Reading a nanobody interface on NADH-quinone oxidoreductase subunit C/D, one swap at a time

The target is NADH-quinone oxidoreductase subunit C/D from an unclassified Candidatus Heimdallarchaeota archaeon, and the chain used here may be only one domain of it. The enzyme family passes electrons from NADH to quinones.

Target sequence: MANKNLSLEEIEKKITSEFSDSETRIDPEARLNVFVENSKLLDVANYIKHELGFNHPNMCTATDTKEVIEVLWHVDNVIDDKILILRTNTDRDNSIVFSLTPVWKGMNWHERETYDLLGVKFDGHPDLRRLLLPDNWEGHPLREDYVYRKPNYRKLEDL

The binder is a nanobody of 124 residues, numbered straight along the chain rather than by an antibody scheme.

Starting binder sequence: QVQLVESGGGSVQAGGSLRLSCAASGSIDDSWGMAWFRQAPGKGREGVAVIAHSTHYADAVKGRFTISQDNAKNTLYLQMNSLKPEDTAMYYCAARDLSKDTPGSPVTEDDTYWGQGTQVTVSS

Every structure here is a model, and every outcome is a computed judgment of that modelled interface, not a laboratory measurement.

The site on the target mixes several kinds of surface. A strand from N58 to D64 offers polar groups and exposed backbone. A helix contributes W109, H110, R112, E113 and L117. Loops supply the greasy run L131, L132, L133 and P134, along with R129, D135, W137, P141, L142 and E144. In the starting model, the binder's CDR2 lies over the strand, the helix and E144. Its CDR3 reaches R112, R129 and the leucine run, while framework residues F37, G47 and W114 meet W137 and P141. In each round, one or two swaps are made on the best design so far, called the parent.

The first round makes the swap D110S, late in CDR3. It is predicted to strengthen binding, and S110 is carried forward. Neither D110 nor S110 has a steady contact with the target, so the gain has no direct explanation. Nearby, the binder's A52 now rests against L132 and V107 against L133, but these are small shifts.

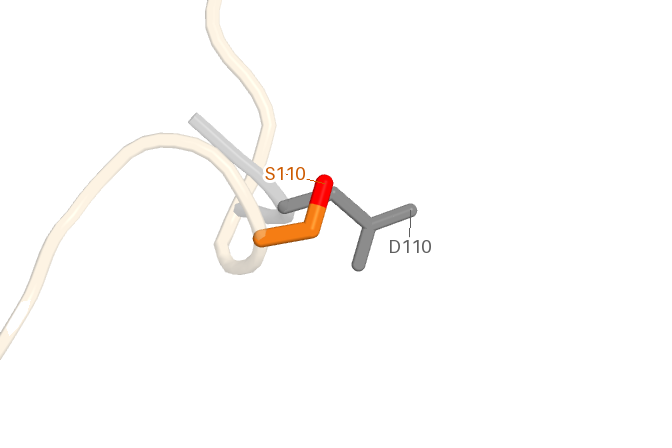
D110S in close-up, with the old side chain gray and the new one orange; target residues are blue in these views, though none is close enough to be drawn here. Throughout, dashed lines are the polar contacts of just the one model drawn; the text counts only contacts that most of the models share.

Next comes H53F, in CDR2. Predicted binding is about the same, so the parent stays. H53 lies against the target's W109 and E113 and hydrogen-bonds to E113 through both side chain and backbone. F53 keeps W109 and the backbone bond, loses the side-chain bond, and adds contact with L131. A plausible reading is that aromatic contact makes up for the lost polar one.

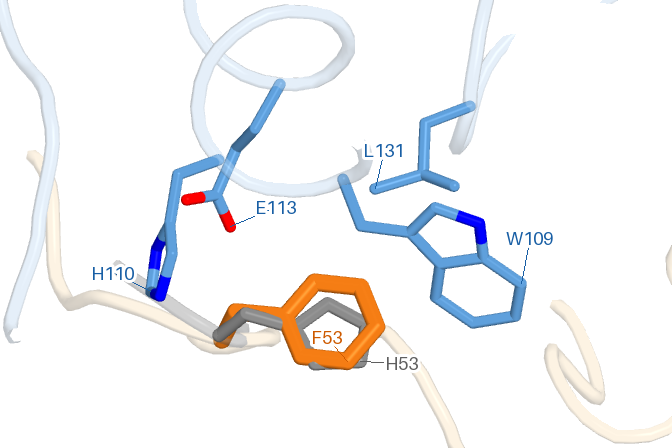
H53F, with target residues W109, H110, E113 and L131.

The third round joins two CDR3 swaps, D101E + S105Y. The pair is predicted to leave binding essentially unchanged, and the parent stands. E101 keeps the salt bridges that D101 makes with the target's R112 and R129, as well as the contact with L131, presumably because both side chains are acidic. S105 only grazes R129, and Y105 finds no steady partner.

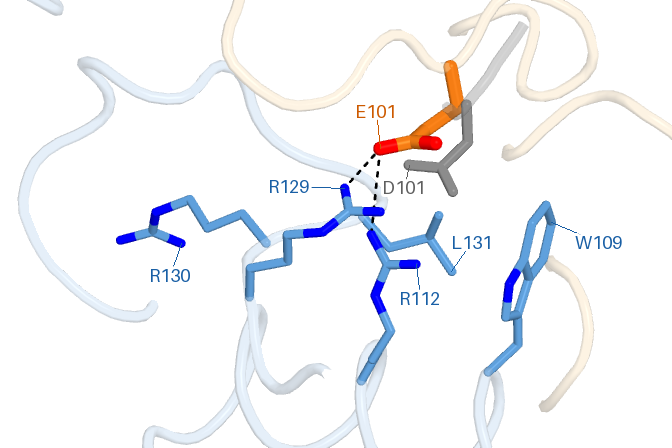
D101E, with target residues W109, R112, R129, R130 and L131.

A52F + G104V puts a large aromatic in CDR2 and a branched side chain in CDR3. Together they are predicted to weaken binding severely, and neither is kept. In the parent, A52 sits against L132 and G104 touches nothing steadily. The model of the double variant is too uncertain to read contacts from, so the cause stays open, as does each swap's share of the blame. Added bulk is one possible culprit.

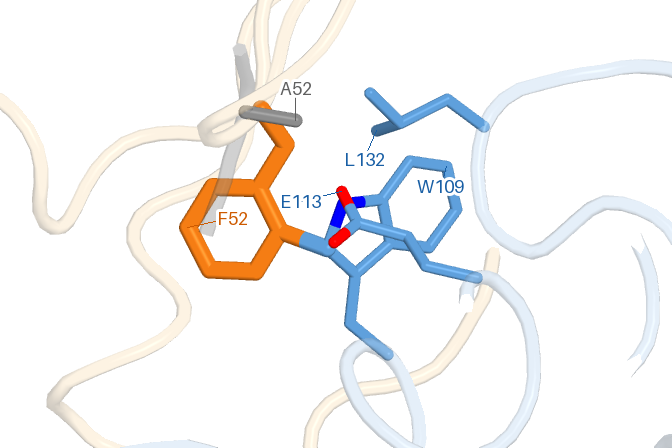
A52F, with target residues W109, E113 and L132.

In the following round, D101W + V107Y changes two CDR3 residues that both touch the target. Binding is again predicted to weaken severely, and the parent is retained. D101 holds R112 and R129 by salt bridges, while V107 covers L133 and P134 and pairs backbone to backbone with D135. The new interface cannot be placed reliably. Tryptophan certainly cannot supply the lost negative charge, but the pair does not show which swap does more harm.

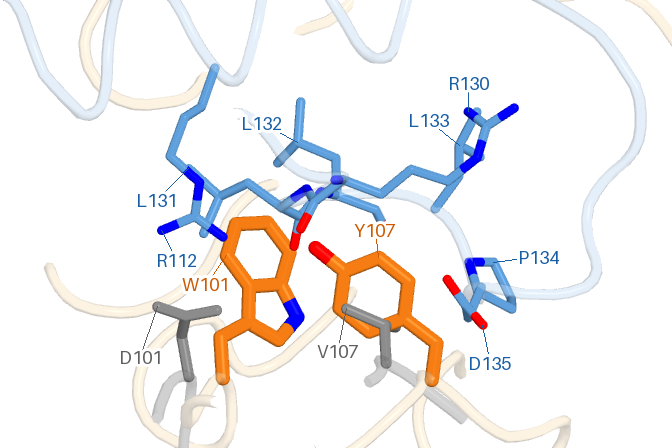
V107Y and D101W laid onto the earlier design's pose, with target residues R112, R130, L131, L132, L133, P134 and D135.

V107E then tests that CDR3 position alone. It is predicted to weaken binding by a wide margin, so V107 remains. The valine's contacts with L133 and P134 disappear, as does its backbone pairing with D135. E107 instead sits near D135, and two negative charges side by side probably repel. The binder's P106 also loses its contact with D135.

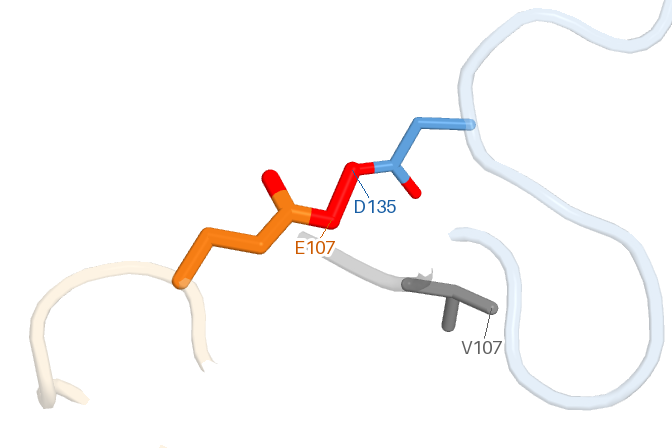
V107E, with the old binder laid onto the new pose and target residue D135 drawn.

T55V, in CDR2, exchanges a small polar side chain for an apolar one of similar size. Predicted binding hardly moves, and the parent carries on. Both T55 and V55 make only light contact with M59 and T61 on the target strand, which may be why the swap matters so little.

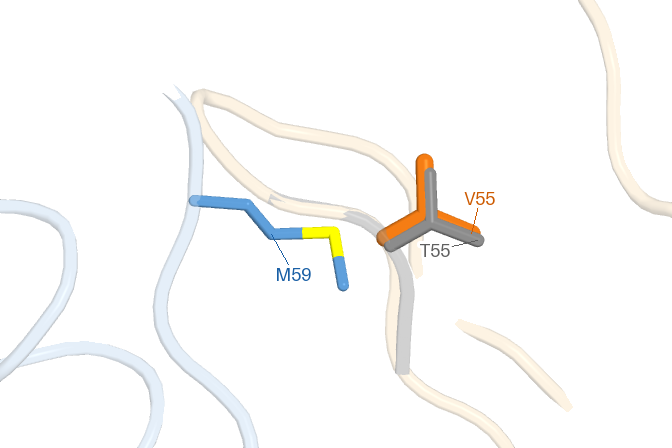
T55V, with target residue M59.

With Y57H, a CDR2 tyrosine becomes a smaller, more polar ring. The swap is predicted to weaken binding, and Y57 is kept. Y57 lightly brushes A62 and L142, whereas H57 has no steady contact. The binder's H53 also loses its side-chain hydrogen bond to E113 in this model, although F37, V50 and H53 pick up other contacts. The smaller ring may simply cover less of the target.

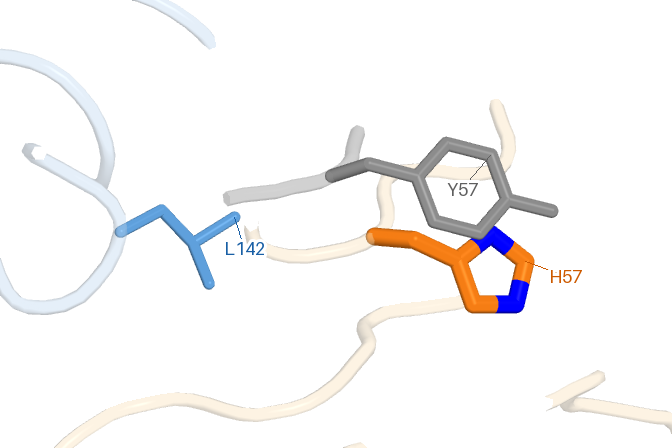
Y57H, with target residue L142.

Now A58R, also in CDR2, replaces a tiny side chain with a long, positively charged one. It is predicted to strengthen binding, and R58 joins S110 in the parent. A58 makes only slight contact with L142 and E144. R58 forms a salt bridge with E144, hydrogen-bonds to the backbone of P141 and R143, and lies against L142. Opposite charges meeting at E144 offer a likely reason for the gain.

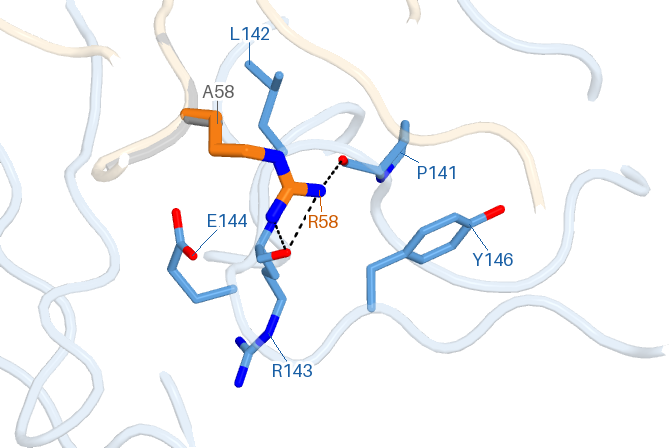
A58R, with target residues P141, L142, R143, E144 and Y146.

V107E returns on this new parent. It is again predicted to weaken binding, though less drastically than before, and V107 stays. This time E107 finds salt bridges with R112 and R129 and touches L131. Even so, it gives up V107's contacts with L133 and P134 and the backbone pairing with D135, and it still places like charges together at D135. Those shared losses probably outweigh the new bridges.

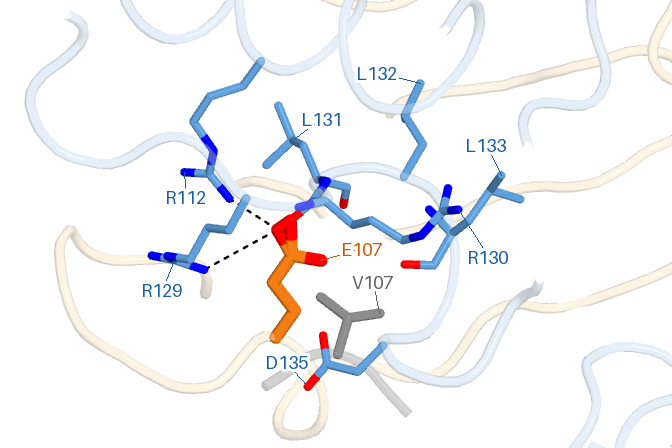
V107E on the newer parent, with target residues R112, R129, R130, L131, L132, L133 and D135.

H56Y enlarges a CDR2 side chain in the middle of the site. It is predicted to weaken binding severely, so H56 is retained. H56 hydrogen-bonds to both T61 and E113 and nestles against T61, E113 and L117. Y56 keeps those neighbors and the bond to E113, and adds L142, but the bond to T61 is gone and R58 loses its contact with L142. The larger ring may crowd a spot that histidine fits, though the contacts alone hardly account for so large a drop.

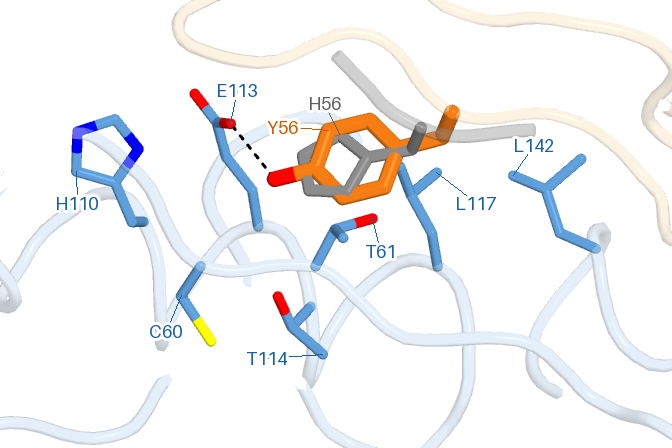
H56Y, with target residues C60, T61, H110, E113, T114, L117 and L142.

D101G strips the side chain from the acidic CDR3 position. Binding is predicted to weaken, and D101 stays. The backbone of G101 still hydrogen-bonds to R112 and R129, but the salt bridges and the contact with L131 vanish. Losing the negative charge opposite two arginines is the natural explanation.

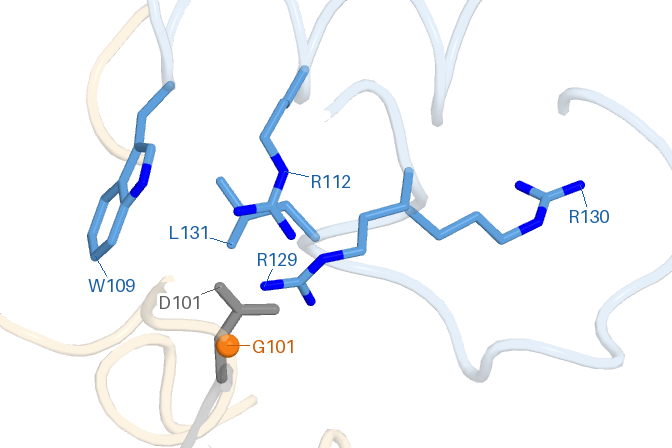
D101G, with target residues W109, R112, R129, R130 and L131.

S54K puts a long positive side chain where CDR2 has a small polar one. The swap is predicted to weaken binding badly, and the parent keeps S54. S54 hydrogen-bonds to H110 and to the backbone of C60, its own backbone bonds to E113, and it rests against M59. K54 reaches N58 instead and retains M59, but all three of those hydrogen bonds are lost. Contacts from the binder's D59 and K62 to T63 go too. The lysine is probably too large to keep serine's close polar fit.

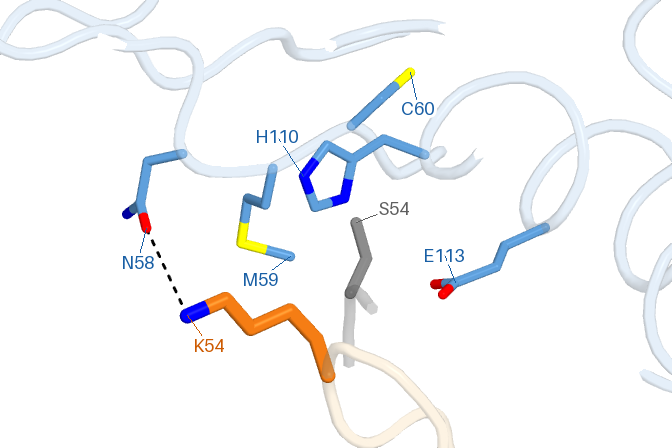
S54K, with target residues N58, M59, C60, H110 and E113.

Y57H comes up again, now with R58 beside it. It is still predicted to weaken binding, and Y57 is kept. H57 retains a faint touch on L142 but loses the one on A62, while A52 gains contact with E113. So small a change in contacts does not really explain the result, though it agrees with the earlier round.

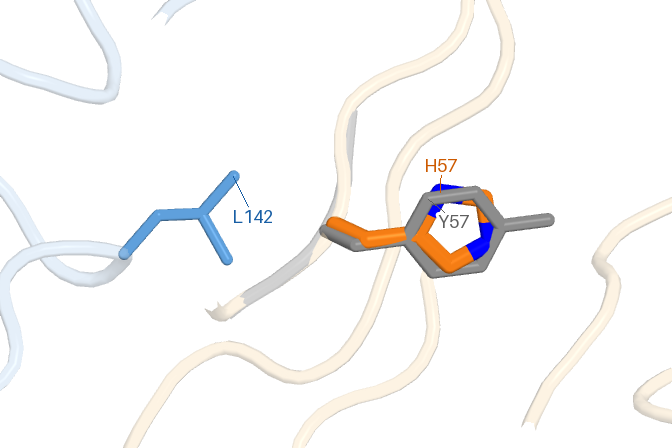
Y57H on the newer parent, with target residue L142.

S54F offers the same CDR2 position an aromatic ring. It too is predicted to weaken binding, so S54 holds its place. F54 gains contact with N58 and H110 and keeps M59, yet it loses the same three hydrogen bonds that lysine did. An apolar ring cannot replace serine's side-chain bonds, which likely costs more than the added surface returns.

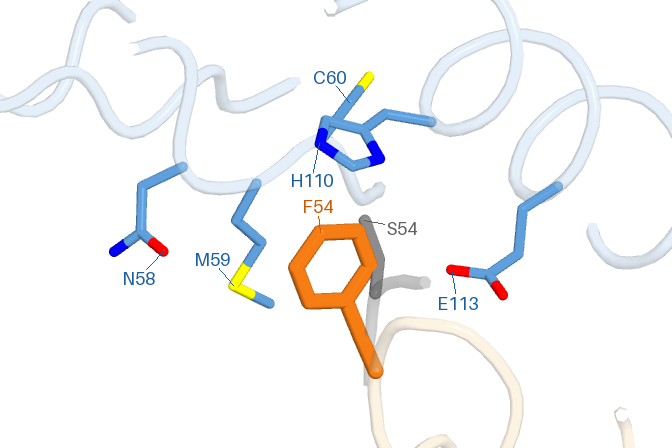
S54F, with target residues N58, M59, C60, H110 and E113.

G33A + T112L pairs a small addition in CDR1 with a greasier side chain late in CDR3. The two together are predicted to strengthen binding, and both enter the parent beside S110 and R58. A33 grazes L132 just as G33 does. L112 keeps T112's light contact with L132 and P134 and adds L133, while D101 and L98 now reach W109. An apolar side chain suits that greasy patch, but the credit cannot be divided between the swaps.

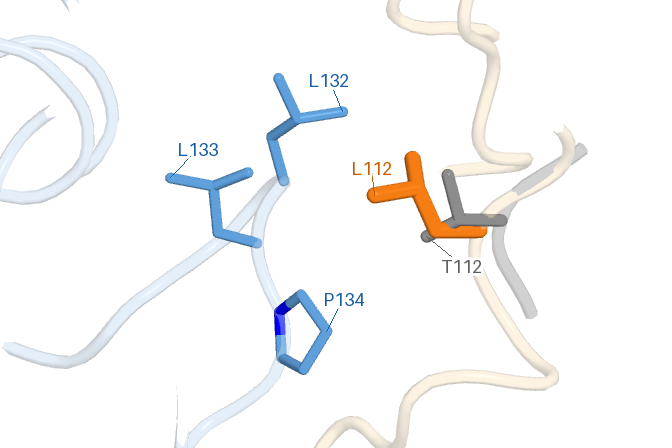
T112L, with target residues L132, L133 and P134.

T55V is repeated on this parent. Once more, binding is predicted to stay about level, and T55 remains. The light contacts with M59 and T61 are the same for both side chains. The binder's E109 loses its contact with P134, without much predicted effect.

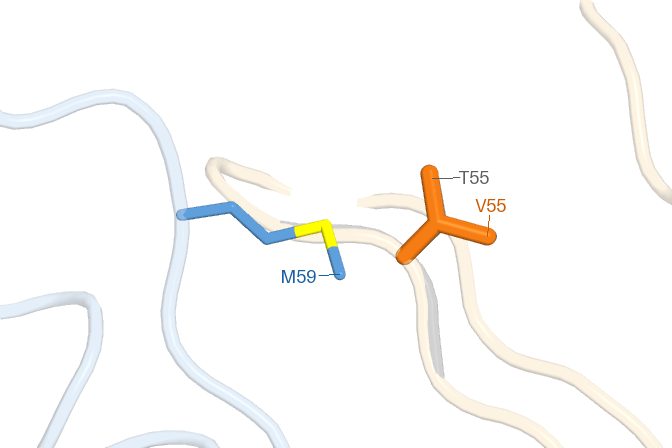
T55V on the latest parent, with target residue M59.

The best design overall is therefore the parent carrying G33A, A58R, D110S and T112L. It is predicted to bind far more strongly than the starting binder, with a confidently modelled interface.

Best binder sequence: QVQLVESGGGSVQAGGSLRLSCAASGSIDDSWAMAWFRQAPGKGREGVAVIAHSTHYRDAVKGRFTISQDNAKNTLYLQMNSLKPEDTAMYYCAARDLSKDTPGSPVTESDLYWGQGTQVTVSS

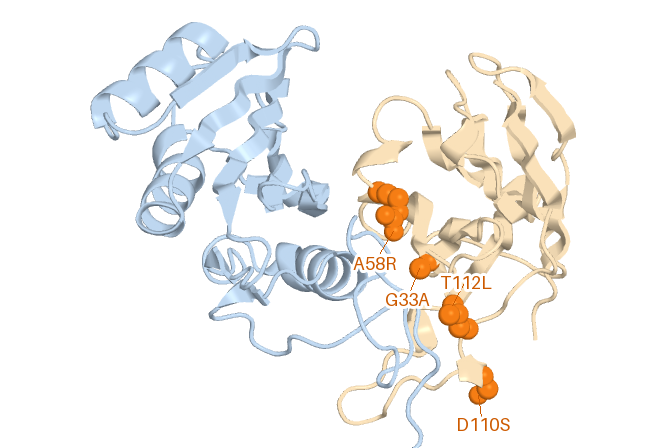
The whole complex, with the target pale blue, the binder pale orange, and the side chains that differ from the start shown as orange spheres.

What does this target want from a binder? Over the strand and helix, the predictions favor compact polar side chains in CDR2: serine at 54, bonded to H110 and C60, and histidine at 56, bonded to T61 and E113. Larger replacements at either position fare worse. Position 53 accepts histidine or phenylalanine against W109, position 55 tolerates threonine or valine, and tyrosine at 57 is favored over histidine for reasons the contacts leave unclear. At the E144 edge, a long positive side chain at 58 is the clearest gain. Facing R112 and R129, position 101 needs an acid: aspartate serves, and glutamate appears to as well, though it was tried only alongside another swap. Against L133 and P134, position 107 should stay apolar, and a negative charge there is best avoided because D135 is close. Leucine at 112 may help on the same greasy patch, but it arrived together with G33A. Serine at 110 is favored without a contact to explain it. Bulk at 52 and 104 is a caution rather than a rule, since those swaps were tried only as a pair.